A phenylalanine sits on a helix of Mediator complex subunit 10, and the binding loops of a nanobody close around it. That subunit is our target, and the nanobody is the binder we edit. Every structure here, and every gain, loss or tie, is computed rather than measured.

The target sequence: MASQGNADRLQQLDQKMTDLIDAFESLPQVQPPNPHPTAFFLLDFIRNSHKMLKNVDAEQYASGDSAAHETVKEVIGRNQFANLLLNDSSGKLSLMTGGDPSNPIDFGPDIKAKARSLTE

The starting nanobody: QVQLQESGGGLVQPGGSLRLSCAASGFTILPYGMSWVRQAPGEGREWVSGISALGTNTDYADSVKGRFTIARDNVKNTLYLLMDSLKSDDTAVYYCAKAYFYLISSDLSDFNSWGQGTQVTVSS

Predicted complex (target, then binder):
Amino acid sequence: MASQGNADRLQQLDQKMTDLIDAFESLPQVQPPNPHPTAFFLLDFIRNSHKMLKNVDAEQYASGDSAAHETVKEVIGRNQFANLLLNDSSGKLSLMTGGDPSNPIDFGPDIKAKARSLTE
Amino acid sequence: QVQLQESGGGLVQPGGSLRLSCAASGFTILPYGMSWVRQAPGEGREWVSGISALGTNTDYADSVKGRFTIARDNVKNTLYLLMDSLKSDDTAVYYCAKAYFYLISSDLSDFNSWGQGTQVTVSS
């Protein structure tokens, strides 16, 4: 039974997502009056994934509840997608979000490292 | 609430065509691989086709390859299945299914949301 290990993993995932969101919110590209549409989209996407995680009952997750575990698995999948988008050099994300595909945002190594840590 | 609603099914003659739609509400389909799965009378569920989150990859069961086309419109939050050259063997309830991750999966256990299905009947 890995109930304490599960509780620790849930708390660690929550903290990692909090740290990433805090770093993203500090970017000049998400600040008014003219936030970059791609940066804002990713921040909003990650915030919504974090909201999903916040709704998971920690005791249910620790005890192996299947719905709780399916939700956490989905959050991890969304984090994998966010990490894919953060590293996209093809310009497809910029096209999707109303940005300039020939001038993609470089989110920098700190944000990229934090995003990668969410996929583990 | 997460919901998937299929439409576009009906009765059609062999060789005919249908266009199925699956409208999602309560969530965006954007980050998820999406699939069509069908169930013929008295049979288990059979994966038919899948499309990756960005739409860059598609895949089809051998039984429908070349006749069916999967597409998605992430702005309209809708998944489609264009079915051409329909055969009696295509008679089934067709379900829209959402994976928990962004890649295509033909493993039914990877789908965590399902529509209620739309009936397709191919009758000679």
């Amino acid at each position: 039974m890995a109930s304490q290990g599960n509780a620790d993993r849930l708390q660690q995932l929550d903290q990692k997502m909090t740290d990433l969101i805090d770093a993203f919110e500090s970017l000049p590209q998400v600040q008014p009056p003219n936030p970059h549409p791609t940066a804002f989209f990713l921040l909003d996407f990650i915030r919504n994934s974090h909201k999903m995680l916040k709704n998971v009952d920690a005791e249910q997750y620790a005890s192996g509840d299947s719905a709780a575990h399916e939700t956490v698995k989905e959050v991890i999948g969304r984090n994998q997608f966010a990490n894919l988008l953060l590293n996209d050099s093809s310009g497809k994300l910029s096209l999707m979000t109303g940005g300039d595909p020939s001038n993609p945002i470089d989110f920098g190594p700190d944000i990229k490292a934090k995003a990668r840590s969410l996929t583990e | 609430q997460v919901q998937l609603q299929e439409s576009g099914g009906g009765l059609v003659q062999p060789g005919g065509s249908l266009r199925l739609s699956c409208a999602a509400s309560g969530f965006t389909i954007l980050p998820y691989g999406m699939s069509w799965v069908r169930q013929a009378p008295g049979e288990g569920r059979e994966w038919v086709s899948g499309i990756s989150a960005l739409g860059t990859n598609t895949d089809y069961a051998d039984s429908v390859k070349g006749r069916f086309t999967i597409a998605r419109d992430n702005v309209k939050n809708t998944l489609y299945l264009l079915m051409d050259s329909l055969k009696s063997d295509d008679t089934a309830v067709y379900y829209c299914a959402k994976a928990y991750f962004y890649l295509i999966s033909s493993d039914l256990s990877d789908f965590n949301s399902w529509g209620q299905g739309t009936q397709v009947t191919v009758s000679s």

Numbering runs sequentially along each chain. The target's phenylalanine is Phe81, in a hydrophobic patch with Phe41, Phe45, Leu84 and Met96, and nearby the target offers charged Lys73, Glu74 and Arg78. Each mutant is built on, and compared with, the best nanobody so far, which we call the working design.

## Leu30 and Tyr32

We begin in CDR1, with asparagine in place of Leu30 and threonine in place of Tyr32. The leucine rests against target Phe41, Phe81 and Met96, while the tyrosine hydrogen-bonds to target Glu74 and Arg78. Predicted binding is sharply reduced. No reliable bound structure emerges, and either lost hydrophobic packing or lost hydrogen bonds could be responsible.

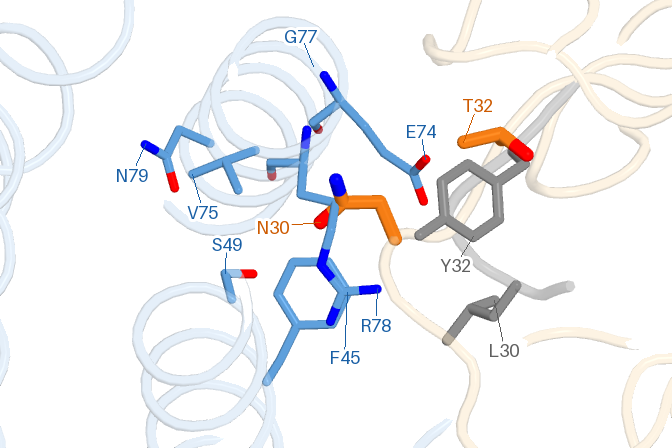
Asn30 and Thr32 (orange) are laid onto the earlier pose with the old side chains (gray), near target Phe45, Glu74 and Arg78 (blue). In every panel, a dashed line is a polar contact in that particular model; the description keeps to bonds found in a majority of the models.

## Leu54 and Asn112

Next comes tyrosine in place of Leu54, which touches target Phe81 and Met96 from CDR2, and isoleucine in place of Asn112, which hydrogen-bonds to target Glu74 from CDR3. The predicted effect is negative. The tyrosine trades target Phe81 for Leu85, and the isoleucine meets Glu74 without a hydrogen bond. Binder Thr56 and Tyr100 also lose contacts, so the cost may be shared.

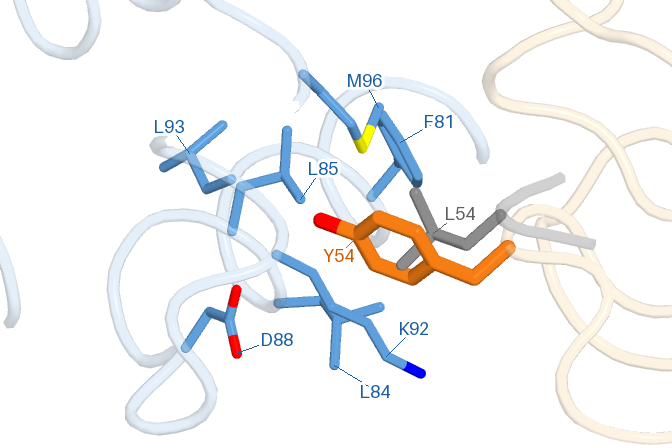
Tyrosine in place of Leu54, near target Phe81, Leu85 and Met96.

## Tyr32

Now consider arginine in place of Tyr32, whose ring and hydroxyl engage target Glu74 and Arg78. This is computed to be strongly unfavorable. The nanobody cannot be placed with confidence. Arginine might suit the glutamate, but it plausibly repels the target's arginine, whereas neutral tyrosine can partner both.

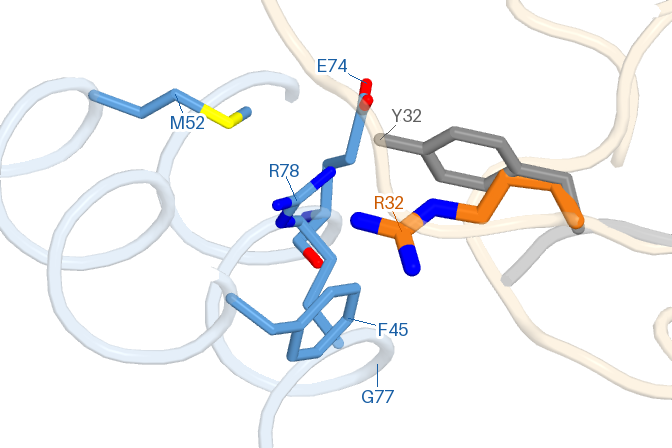
Arginine in place of Tyr32, laid onto the earlier pose near target Glu74 and Arg78.

## Tyr102 and Asn112

In CDR3, we put phenylalanine in place of Tyr102, which lies against target Gln80, Phe81 and Leu84, and proline in place of Asn112, a partner of target Glu74. Predicted binding is greatly reduced, with no trustworthy complex to inspect. Proline cannot make asparagine's hydrogen bond and may bend the loop, though the missing tyrosine hydroxyl could also matter.

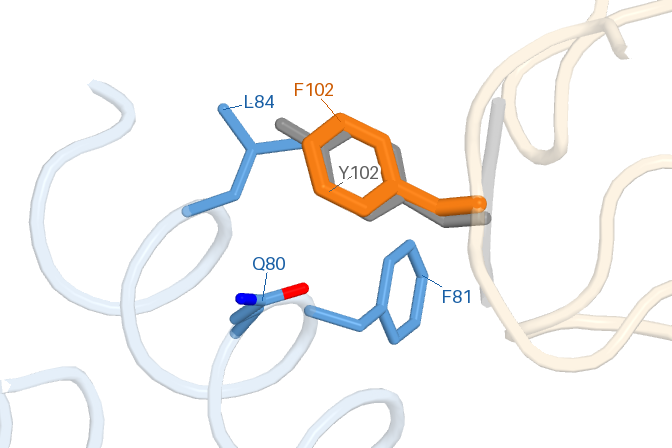
Phenylalanine in place of Tyr102, beside target Gln80, Phe81 and Leu84.

## Pro31 and Leu54

This mutant has tryptophan in place of both Pro31 and Leu54. The proline contacts target Phe45 and Phe81, the leucine target Phe81 and Met96. The predicted effect is strongly negative. The binding mode becomes uncertain, perhaps because these hydrophobic spaces are too tight for such large rings.

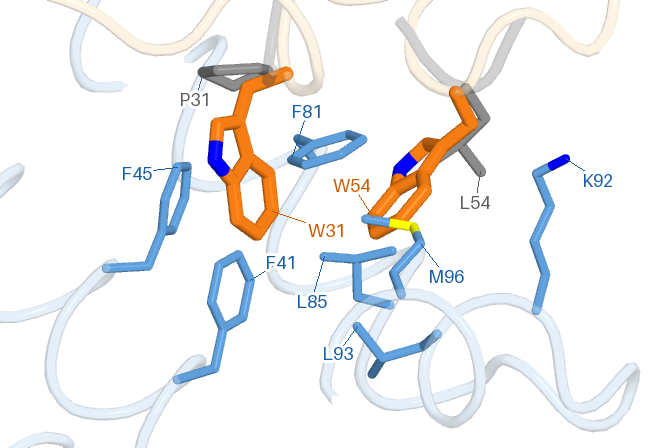
Trp31 and Trp54, laid onto the earlier pose near target Phe45, Phe81 and Met96.

## Leu30 and Tyr100

Take methionine in place of Leu30, on the hydrophobic patch, with proline in place of Tyr100, which leans on target Lys73 and Glu74 from CDR3. The pair is computed to be unfavorable. Yet both positions keep their partners, and the methionine adds target Phe45, so the contacts do not explain the result.

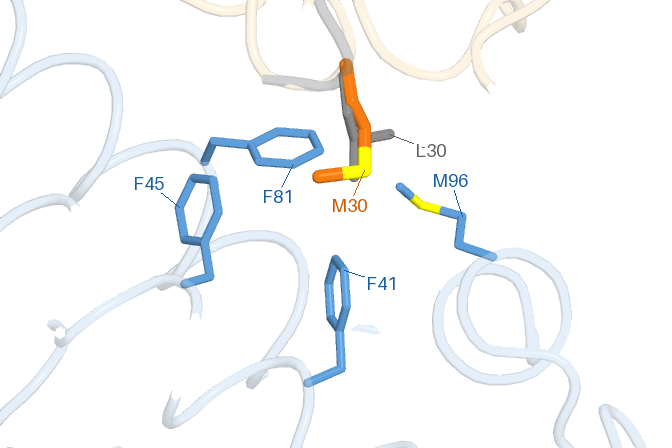
Methionine in place of Leu30, with target Phe41, Phe45, Phe81 and Met96.

## Pro31 and Leu54 again

Here we have glutamate in place of Pro31 and tyrosine in place of Leu54, both neighbors of target Phe81. Predicted binding is severely reduced. No dependable arrangement appears. A charge beside the target's aromatic rings is probably costly, but the tyrosine may contribute too.

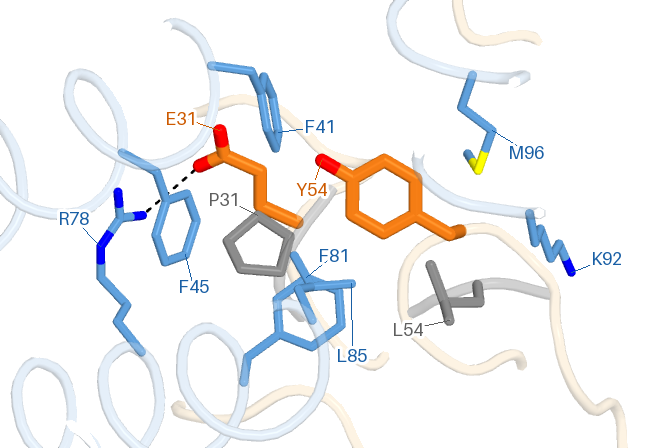
Glu31 and Tyr54 of the binder, near target Phe45, Phe81 and Met96.

## Lys98 and Tyr102

Back in CDR3, we try arginine in place of Lys98 and proline in place of Tyr102. The lysine forms a salt bridge with target Glu74, and the tyrosine covers target Gln80, Phe81 and Leu84. The combination is computed to be highly unfavorable, leaving the contacts unclear. Arginine keeps the charge, so suspicion falls on the lost ring and constrained backbone, although neither edit is tested alone.

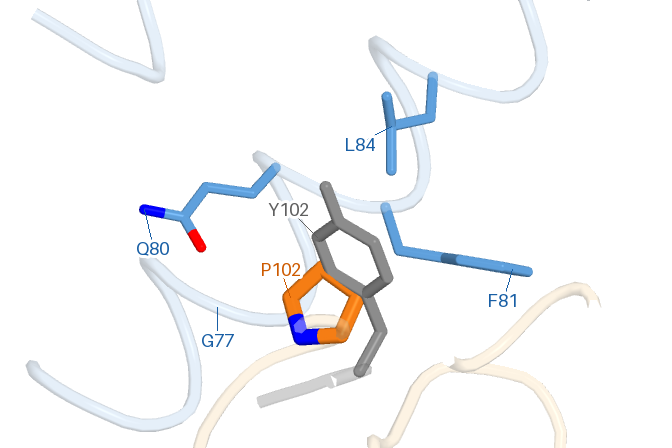
Proline in place of Tyr102, near target Gln80, Phe81 and Leu84.

## Leu54 and Asn112 again

What about isoleucine in place of Leu54, next to target Phe81 and Met96, and histidine in place of Asn112, bonded to target Glu74? The predicted effect is large and negative. Without a credible complex, we can only suggest that branching at one position, or hydrogen-bond geometry at the other, matters.

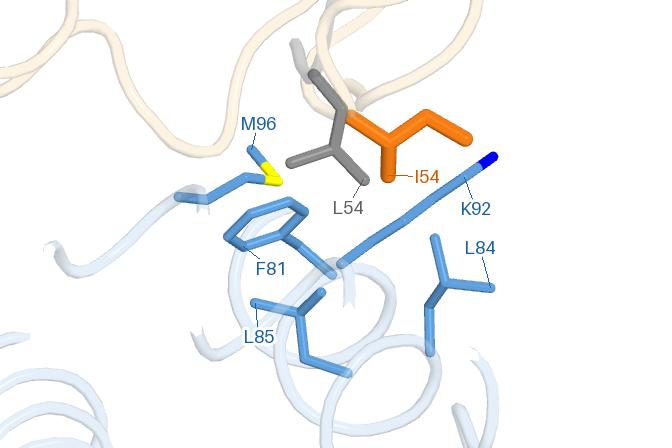
Isoleucine in place of Leu54, near target Phe81, Leu84 and Met96.

## Leu30

Now a single edit puts glycine in place of Leu30, the side chain touching target Phe41, Phe81 and Met96. Predicted binding is drastically reduced. The nanobody has no clear placement, likely because glycine removes the hydrophobic side chain and loosens CDR1.

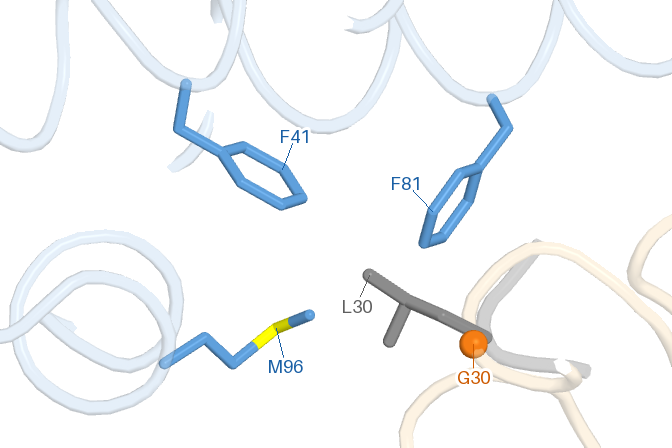
Glycine in place of Leu30, with target Phe41, Phe81 and Met96.

## Another pairing at 54 and 112

This time it is glutamine in place of Leu54 and tyrosine in place of Asn112, changing the contacts with target Phe81 and Met96 and with target Glu74, respectively. The mutant is computed to be very unfavorable. Its bound structure is unresolved. Tyrosine may be too bulky for the asparagine's role, but this mutant cannot separate the edits.

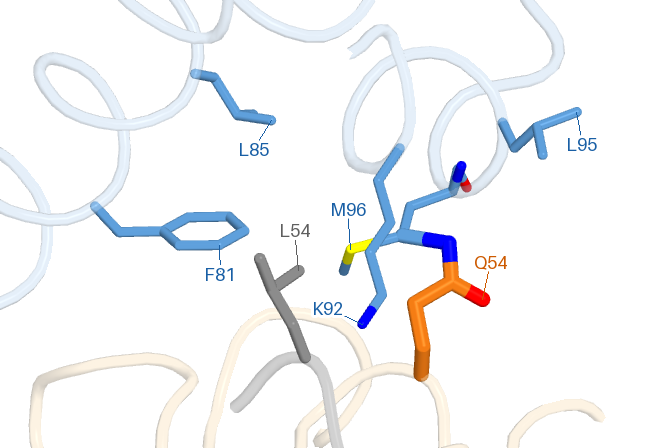
Glutamine in place of Leu54, near target Phe81, Leu85 and Met96.

## Leu30 again

Consider isoleucine in place of Leu30, again facing target Phe41, Phe81 and Met96. Predicted binding is reduced. Of those partners, the isoleucine reaches only Phe81. It matches leucine in size but branches closer to the backbone, which suggests that shape counts here along with hydrophobicity.

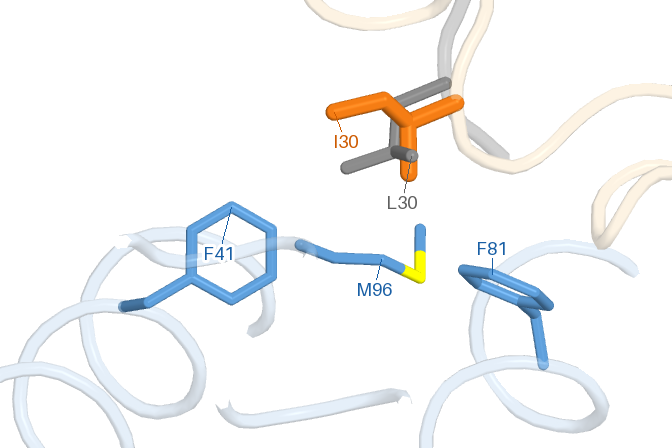
Isoleucine in place of Leu30, with target Phe41, Phe81 and Met96.

## Leu54 and Tyr100

We now pair glutamine in place of Leu54 with phenylalanine in place of Tyr100. The leucine touches target Phe81 and Met96, the tyrosine target Lys73 and Glu74. The predicted effect is positive, and both edits enter the working design.

Gln54 lies against target Leu84, Leu93 and Met96. Phe100 keeps the tyrosine's partners and adds target Glu70, while binder Thr56 leaves target Lys92. The ring may fit better along the carbon stems of those charged side chains, though neither edit can take sole credit. Since glutamine is acceptable here, Tyr112 becomes the likelier problem in the earlier pairing.

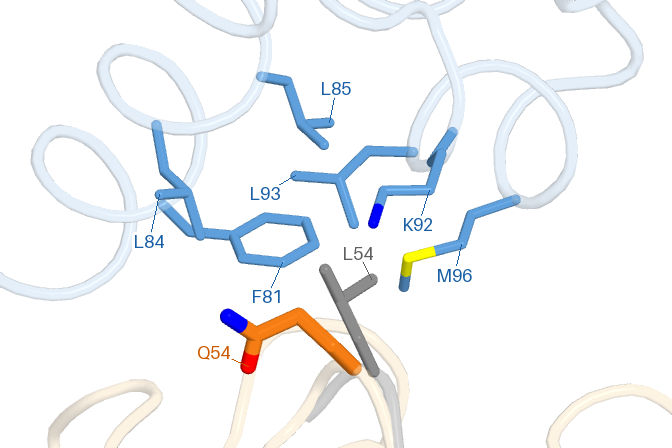
Glutamine in place of Leu54, near target Leu84, Leu93 and Met96.

## Leu103

Next is arginine in place of Leu103, a CDR3 residue with no consistent target contact. Predicted binding is improved, so the working design takes the arginine. It hydrogen-bonds to target Gln80, and a long polar side chain may simply suit this spot better than leucine does.

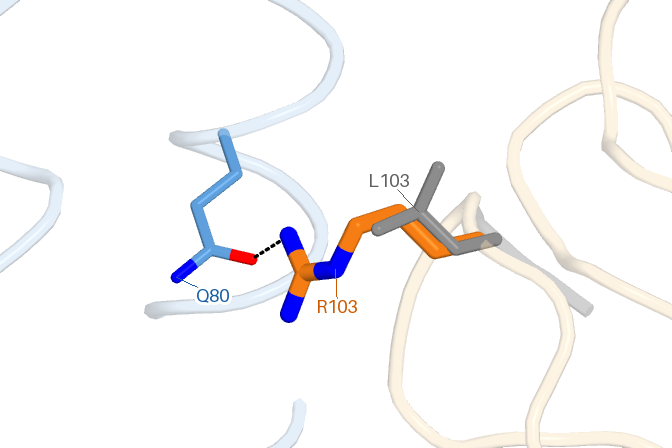
Arginine in place of Leu103, beside target Gln80.

## Ser52 and Thr56

In CDR2, we put aspartate in place of Ser52 and serine in place of Thr56, neither of which now holds a lasting contact with the target. The pair is computed to be favorable and is carried forward. The new residues make no stable contacts either, and binder Leu30 loses target Phe41. The contacts leave this gain unexplained, though an effect on loop shape is possible.

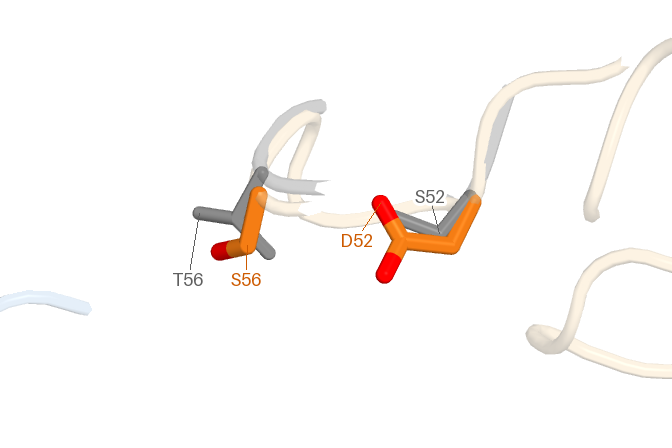
Aspartate in place of Ser52 and serine in place of Thr56, with no target residue close enough to draw.

## Tyr102 and Asn112 again

Now we try histidine in place of Tyr102, against target Gln80, Phe81 and Leu84, and tyrosine in place of Asn112, bonded to target Glu74. The predicted effect is strongly negative. No convincing complex results. A smaller, more polar ring may cover the patch poorly, and Tyr112 is again a suspect.

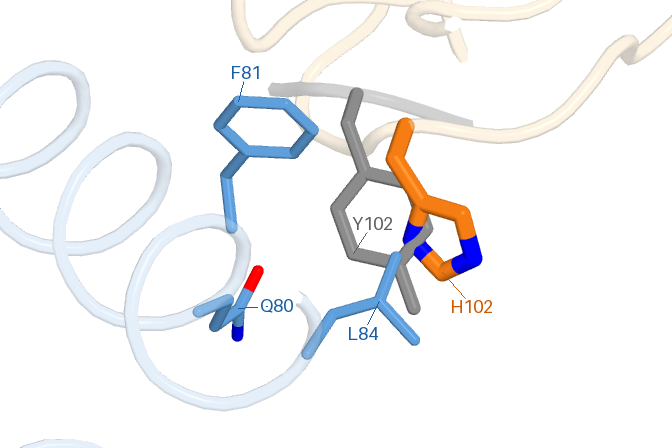
Histidine in place of Tyr102, near target Gln80, Phe81 and Leu84.

## Arg103

Glutamate in place of Arg103 reverses the charge of the residue that hydrogen-bonds to target Gln80. Predicted binding is essentially unchanged, and the working design keeps arginine. The glutamate only grazes Gln80, so the earlier gain may owe more to replacing leucine with a polar residue than to that bond or a positive charge.

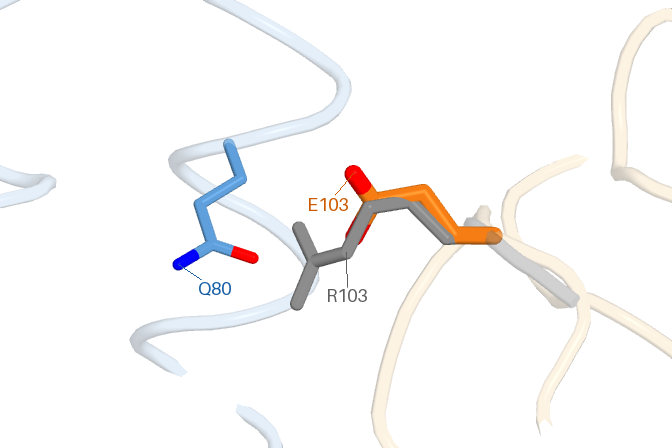
Glutamate in place of Arg103, beside target Gln80.

## What the predictions favor

The best design overall carries Asp52, Gln54, Ser56, Phe100 and Arg103, and its predicted binding is greatly improved over the start.

Its sequence: QVQLQESGGGLVQPGGSLRLSCAASGFTILPYGMSWVRQAPGEGREWVSGIDAQGSNTDYADSVKGRFTIARDNVKNTLYLLMDSLKSDDTAVYYCAKAFFYRISSDLSDFNSWGQGTQVTVSS

The interface is modelled with confidence. In it, binder Gln54 retains only its contact with target Met96, and binder Asp110 forms a salt bridge with target Lys73.

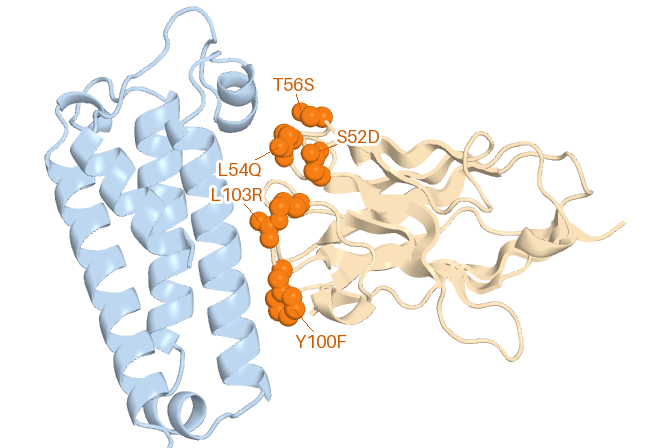
The final complex, with the target pale blue, the binder pale orange and the side chains that differ from the start as orange spheres.

Around target Phe81, the predictions favor closely fitting hydrophobic groups from binder Leu30, Pro31, Ala53 and Tyr102. Around target Glu74, they favor keeping the binder's positive Lys98 and its neutral hydrogen-bonding Tyr32 and Asn112, with Tyr32 also serving target Arg78. Single edits support Leu30 and Tyr32 directly, while the case for the others rests on contacts or paired edits.

The predicted gains come from binder Gln54 together with Phe100, a polar residue of either charge at 103, and Asp52 together with Ser56. What the predictions discourage in the binder is shrinking or rebranching Leu30 and putting arginine at 32. With less certainty, they also argue against bulk or charge at 31, prolines at the CDR3 contacts, and replacing Tyr102 or Asn112.